The target is a type II toxin-antitoxin system RelE/ParE family toxin from Citromicrobium.

Target sequence: MTDLVISEAARADLREIVDYIARDNPERAETFLDELLARITAVAEHPQAYPVRTDWPVPVRAAVHRRYLIVFREQEQRVEIARVLHSARDIPAILRDQ

Starting nanobody, numbered sequentially along the chain: EVQLVESGGGLVQAGGSLRLSCAASGFTISNDFVTWYRQAPGKEREWVAAINGGGRTSYADSVKGRFTISRDNSKNTVYLQMNSLKPEDTAVYYCNVMHPVTETRYKLYWGQGTQVTVSS

Computed backbone of the complex, before any changes:
């Protein structure tokens, strides 16, 4: 049993992604959300498989799903999803502004 | 105490069917995101199917049209009906529940898995 936190920022990110896809394909937006949630679940089970990024301004890990990065941290048997961001974005700049 | 128990696995010939069950005890899964995964020897665990609290279902491309996920809240159980089974479906099947505690916090529960073996 794993404690999972999906932060308010990550929840907003997920909603934005779903809304973006839904403009052209509402059914795909829903199934993509399910894919992302399933990926988050798998990440939370084995967070150590994703090394801490030393090239970013904060000590976080990232997992890839399609063109998105699931940005997370692991502490004391808890996994926190910090952000879910399109990989083309300036991730270091976004993480710095937090 | 909290448990998820998968059952219904076994040995079946190609083209056959099996129904897997994921039964929860110690908590209610009626509104939870429930996912089936599978893991074949030497391979990564892969997503198979999901059902959300509203009953919306999603499937991996490899099983779409052959597998059906469903929920029976009166039995606190989620099912995976597997039809037209292929040897490639051979794996240990795991049930996961993403159980909400707060708006942002979840407990993730996994069962022990049930073996499905499809012979040619």
């Amino acid at each position: 049993m794993t404690d999972l936190v999906i932060s308010e920022a990550a929840r907003a990110d997920l909603r934005e992604i779903v809304d973006y896809i839904a403009r052209d394909n509402p059914e795909r937006a829903e199934t993509f959300l399910d894919e992302l949630l399933a990926r988050i679940t798998a990440v939370a089970e084995h967070p150590q498989a994703y090394p801490v990024r030393t090239d970013w301004p904060v000590p976080v890990r990232a997992a890839v799903h399609r063109r998105y990065l699931i940005v997370f941290r692991e502490q004391e048997q808890r996994v926190e999803i910090a952000r879910v961001l399109h990989s083309a974005r300036d991730i270091p700049a976004i993480l710095r502004d937090q | 105490e909290v448990q998820l128990v998968e059952s219904g696995g076994g040995l079946v010939q190609a083209g056959g069917s099996l129904r897997l069950s994921c039964a929860a005890s110690g908590f209610t899964i009626s509104n939870d995101f429930v996912t089936w995964y599978r893991q074949a020897p030497g391979k990564e665990r892969e997503w198979v199917a999901a059902i959300n609290g509203g009953g919306r279902t999603s499937y991996a491309d490899s099983v779409k049209g052959r597998f059906t996920i469903s929920r029976d809240n009166s039995k606190n159980t989620v099912y995976l009906q597997m039809n037209s089974l292929k040897p490639e479906d051979t794996a240990v099947y795991y049930c996961n529940v993403m159980h909400p505690v707060t708006e942002t916090r979840y407990k993730l529960y996994w069962g022990q898995g049930t073996q499905v073996t499809v012979s040619s």

All structures and binding outcomes here are computed predictions, not measurements.

## Design 1: S58G

Binder S58, in CDR2, lies against target D34 and hydrogen-bonds to it. Given S58G, predicted binding drops sharply, and the complex cannot be modeled reliably. Glycine offers the target helix no side chain and may also loosen CDR2. The starting design stays.

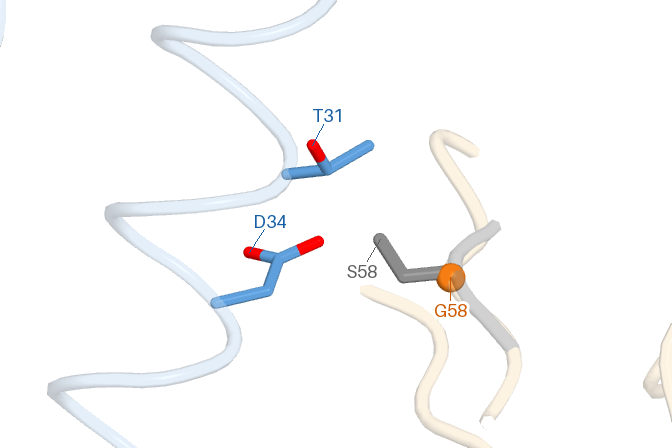
S58G laid onto the earlier design's pose near target T31 and D34, with the old side chain gray, the new one orange and target residues blue. These views use one predicted model apiece and draw its polar contacts as dashes; the description keeps to bonds found in a majority of the models.

## Design 2: Y106L

In CDR3, binder Y106 pairs its backbone with target L4 and touches L4 and I6. Y106L appears highly detrimental to predicted binding and is not kept. No dependable pose emerges. A flat ring may suit this strand surface better than leucine.

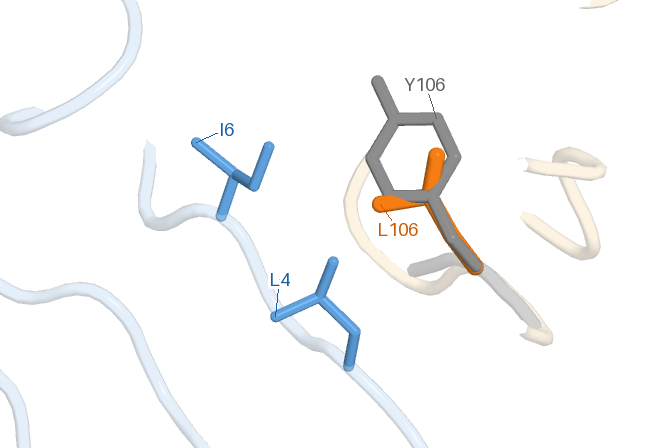
Y106L with target L4 and I6.

## Design 3: K107L

Binder K107 rests against target M1 and D3, forming a salt bridge with D3. Note on K107L: predicted binding goes up, making this the best design so far. Leucine touches the same residues, and binder R105 now reaches D3. Nonpolar packing here seems to outweigh the lost salt bridge.

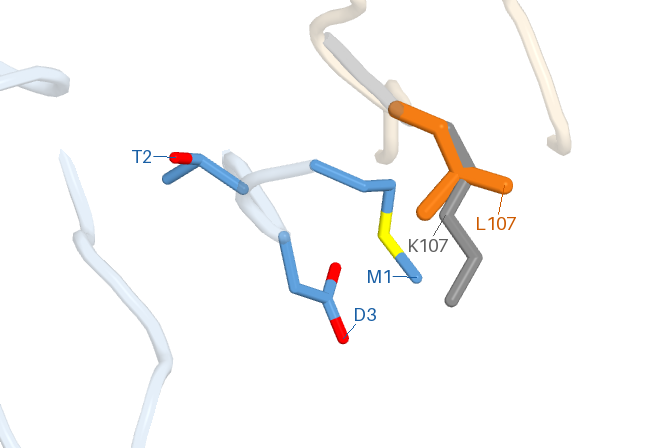
K107L with target M1, T2 and D3.

## Design 4: T35P, L107R, L108R

Binder T35, in CDR1, grazes target A38, and L107 covers target M1 and D3. Binder L108 pairs its backbone with target T2 and contacts T2, L4 and T41. Given these substitutions, predicted binding falls steeply, and none is kept.

P35 still grazes A38, but R107 loses stable contact. R108 gains a salt bridge to target E45 while giving up T41 and the backbone pairing. Disruption along the strand is a plausible cause, though proline may contribute.

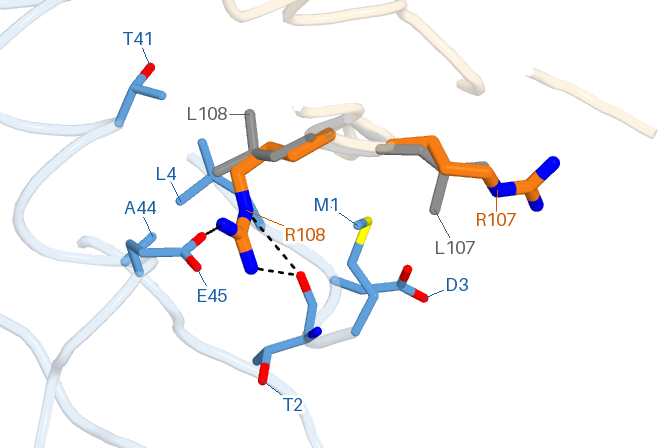
L108R and L107R with target M1 to L4, T41, A44 and E45.

## Design 5: F33P, S58V, T102D

Binder F33, in CDR1, touches target D34 and L37, S58 hydrogen-bonds to D34, and T102, in CDR3, has no lasting contact. The combination appears detrimental to predicted binding and is set aside. V58 lies across target T31, D34 and E35, while neither P33 nor D102 engages the target. No single substitution can be blamed.

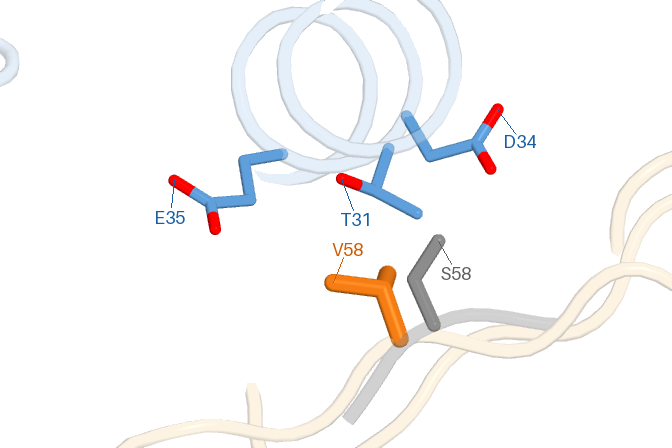
S58V with target T31, D34 and E35.

## Design 6: Y106H

Binder Y106 again has its backbone paired with target L4 and its ring against L4 and I6. Note on Y106H: predicted binding stays about level, so tyrosine remains. Histidine preserves the pairing and the I6 contact, though not the L4 packing. Its tolerance, unlike leucine's, suggests that ring shape matters.

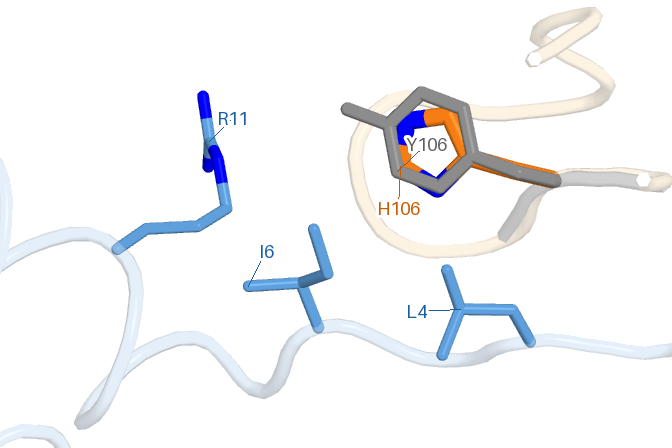
Y106H with target L4, I6 and R11.

## Design 7: F33I

Binder F33 leans on D34 and L37 of the target helix. Given F33I, predicted binding rises, and this becomes the best design so far. Isoleucine only brushes L37. Binder W47 gains contact with target D34, but binder Y37, S58 and N96 each lose an interaction, so the contacts do not explain the gain.

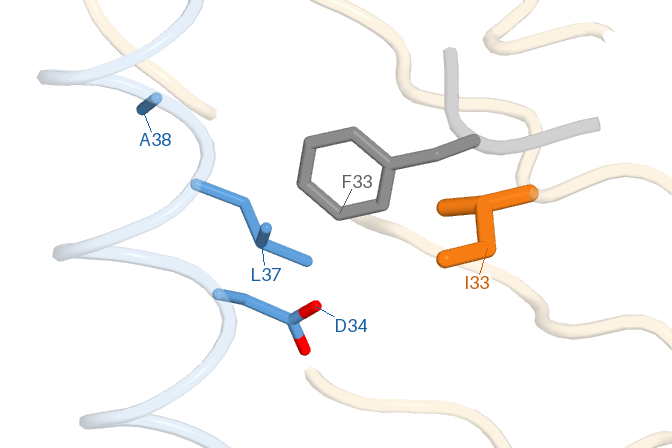
F33I with target D34, L37 and A38.

## Design 8: M98R

Binder M98, in CDR3, lightly touches target L4 and I6. M98R appears strongly detrimental to predicted binding, and methionine stays. Arginine hydrogen-bonds to target T41, and binder Y37, R56 and S58 gain contacts. Placing a charge beside a hydrophobic patch probably costs more than these return.

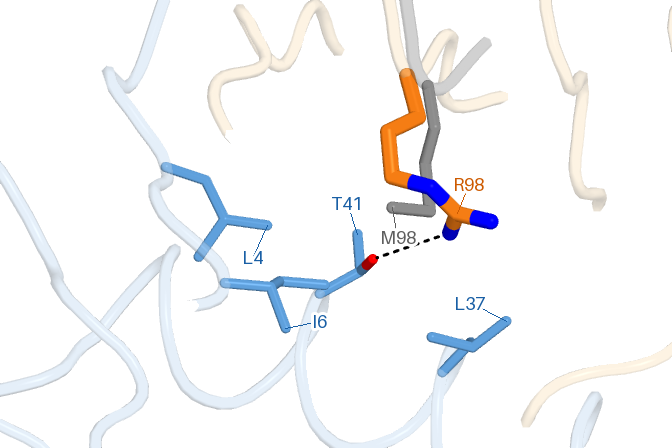
M98R with target L4, I6, L37 and T41.

## Design 9: S58I, T104S, Y106F

Binder S58 hydrogen-bonds to target D34, T104 pairs its backbone with target I6, and Y106 pairs with target L4 while touching I6. Note on this trio: predicted binding goes up, and all are carried forward in the best design so far.

I58 spans target T31, D34 and E35. S104 keeps its pairing and adds hydrogen bonds to the I6 backbone and target R11, while F106 contacts both L4 and I6. Broader packing and extra hydrogen bonding could both help, but the credit cannot be divided.

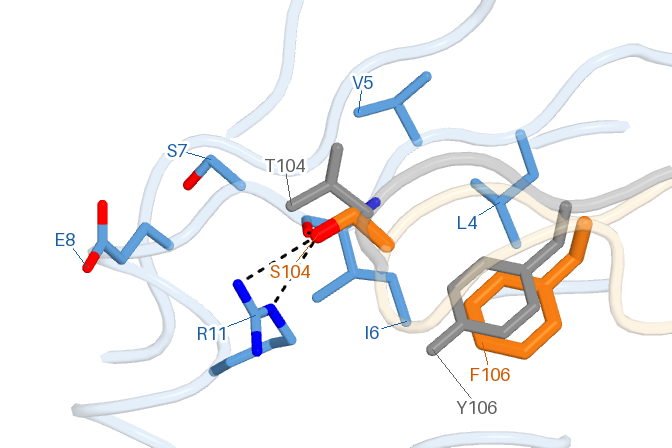
T104S and Y106F with target L4 to E8 and R11.

## Design 10: I58V

Binder I58 covers target T31, D34 and E35. Given I58V, predicted binding drops, so isoleucine is retained. Valine reaches the same residues but, being one carbon smaller, probably fills the space less completely.

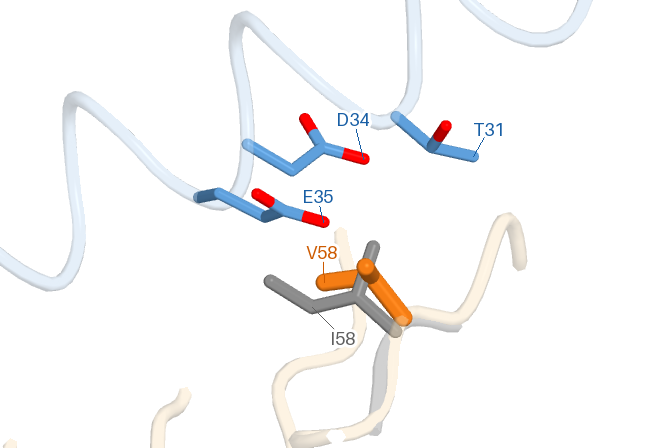
I58V with target T31, D34 and E35.

## Design 11: L107I

Binder L107 sits against target M1 and D3. L107I appears largely inconsequential for predicted binding, and leucine stays. Isoleucine makes the same contacts, suggesting that nonpolar bulk matters more here than where the side chain branches.

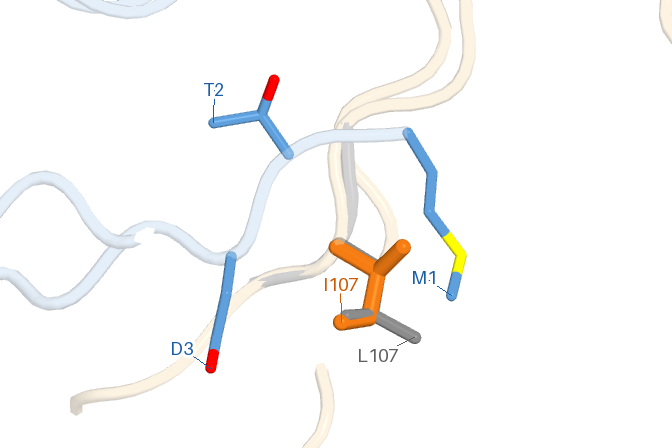
L107I with target M1, T2 and D3.

## Design 12: R56F, S104G, R105H

Binder R56, in CDR2, forms salt bridges with target E30 and D34. Binder S104 hydrogen-bonds to target I6 and R11, and R105 forms a salt bridge with target D3 while lying near the like-charged target R78. Note on these substitutions: predicted binding goes far down, and none is kept.

F56 merely skims E30, G104 retains only its backbone pairing, and H105 hydrogen-bonds to D3 and touches target V5. Losing salt bridges and hydrogen bonds together is the likely cost.

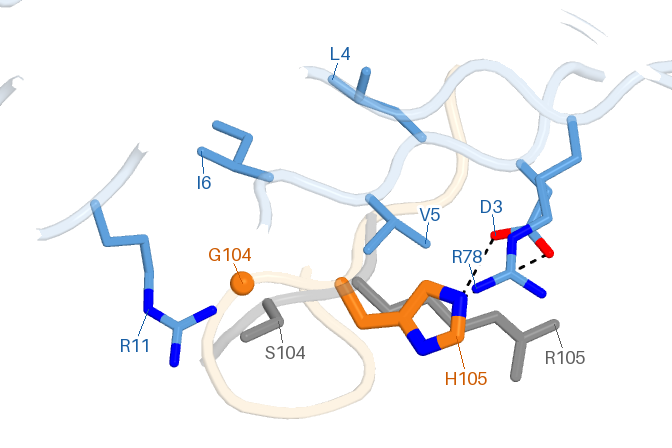
R105H and S104G with target D3 to I6, R11 and R78.

## Design 13: L107P

Binder L107 contacts target M1 and D3 from between the backbone-paired F106 and L108. Given L107P, predicted binding drops sharply, with no trustworthy pose, and leucine remains. Proline restricts the backbone and lacks an amide hydrogen, so it probably distorts the paired strand.

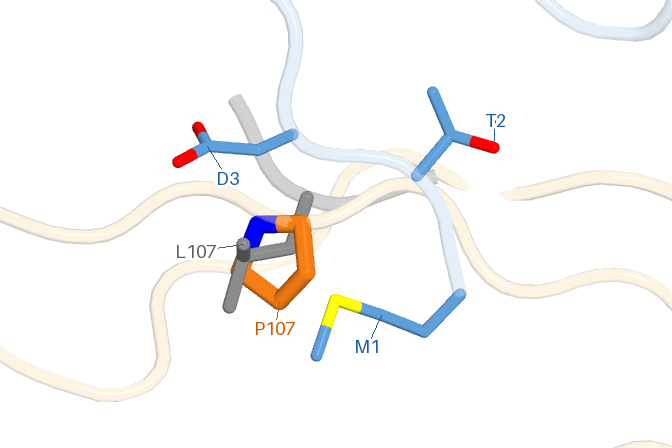
L107P laid onto the earlier design's pose, with target M1, T2 and D3.

## Design 14: I58N

Binder I58 lies along the target helix at T31, D34 and E35. I58N appears highly detrimental to predicted binding and is discarded. Asparagine hydrogen-bonds to the T31 backbone and touches D34 but leaves E35. Binder Y37, W47 and N96 also lose contacts. Despite its acidic surroundings, this spot seems to reward nonpolar coverage over a new hydrogen bond.

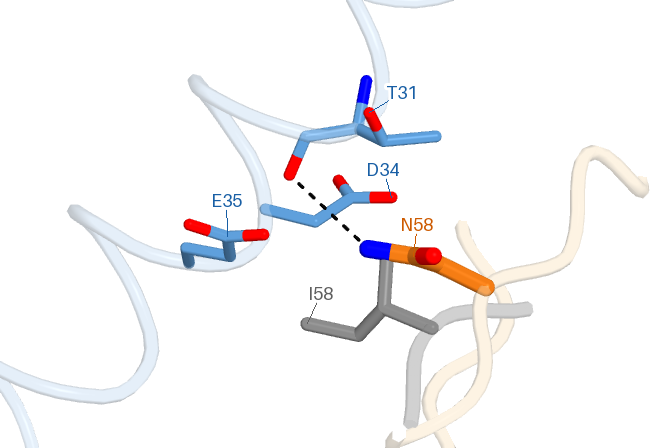
I58N with target T31, D34 and E35.

## Design 15: R56F, I58H, F106I

Binder R56 forms salt bridges with target E30 and D34, I58 covers target T31, D34 and E35, and F106 rests on target L4 and I6. Note on this set: predicted binding goes down, and the best design so far is unchanged.

F56 disengages, H58 hydrogen-bonds to D34 but misses E35, and binder Y37 loses its hold on the helix. I106 preserves the pairing and both contacts, so a ring is not essential for those. The losses along the helix may be responsible, though no substitution is isolated.

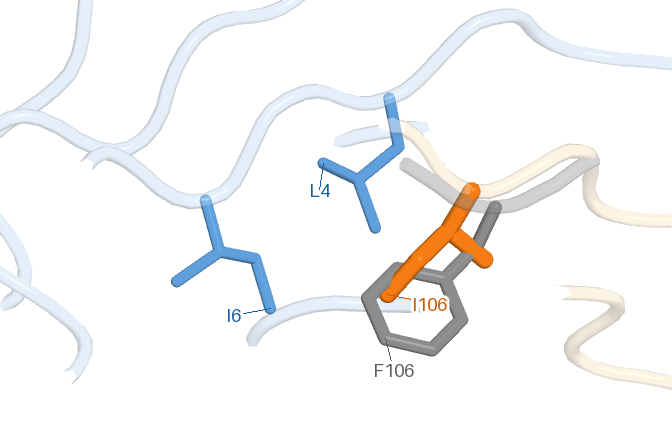
F106I with target L4 and I6.

## Design 16: N96D

Binder N96, at the base of CDR3, touches target T41. Given N96D, predicted binding falls steeply, and asparagine stays. Aspartate sits against target E45, and binder W110 loses contact with T41. With size nearly unchanged, repulsion between the negative charges is the likely cause.

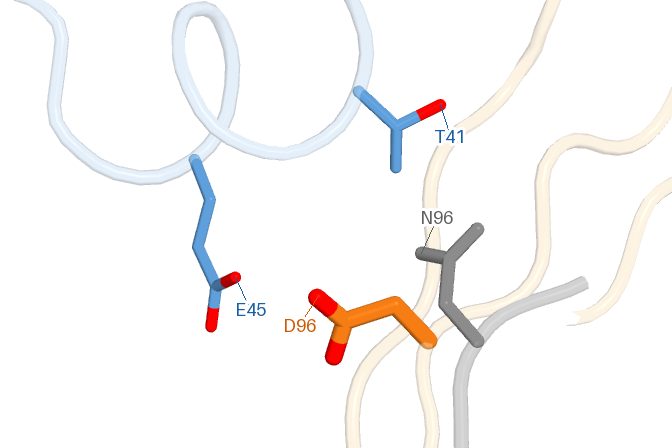
N96D with target T41 and E45.

## What the predictions favor

The overall best is design 9, carrying F33I, S58I, T104S, Y106F and K107L. Its modeled interface is confident, and its predicted binding is far better than the starting design's.

Final sequence: EVQLVESGGGLVQAGGSLRLSCAASGFTISNDIVTWYRQAPGKEREWVAAINGGGRTIYADSVKGRFTISRDNSKNTVYLQMNSLKPEDTAVYYCNVMHPVTESRFLLYWGQGTQVTVSS

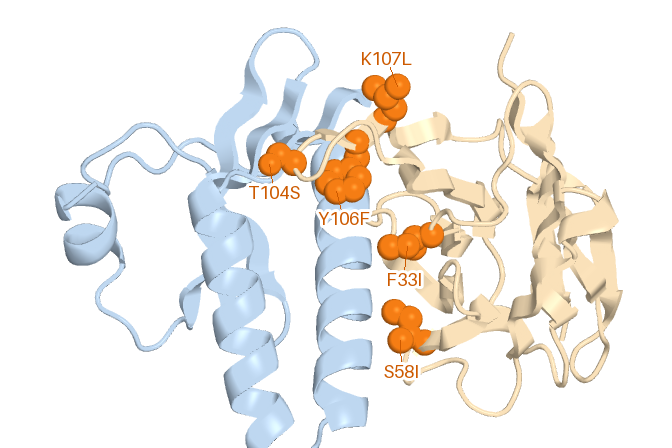
The final complex, with the target pale blue, the binder pale orange and side chains that differ from the start as orange spheres.

Along the target's first strand, the predictions favor backbone pairing of binder positions 104, 106 and 108 with target I6, L4 and T2. The preferred design has a small hydrogen-bonding residue at 104 to reach target R11, arginine at 105 beside target D3, a ring at 106 and leucine at 108. Leucine or isoleucine suits 107, against target M1.

Along the target helix, they favor isoleucine at binder 58, and isoleucine over phenylalanine at 33. Binder R56 complements target E30 and D34, although it was only replaced alongside other substitutions. The untested framework residues Y37, W47 and W110 cover the helix from E35 to E45, and binder E44 and D61 form salt bridges with target R39 and R66.

The predictions argue against glycine, valine or asparagine at binder 58, leucine at 106, proline at 107, a positive charge at 98 beside the target's hydrophobic patch, and a negative charge at 96 beside target E45.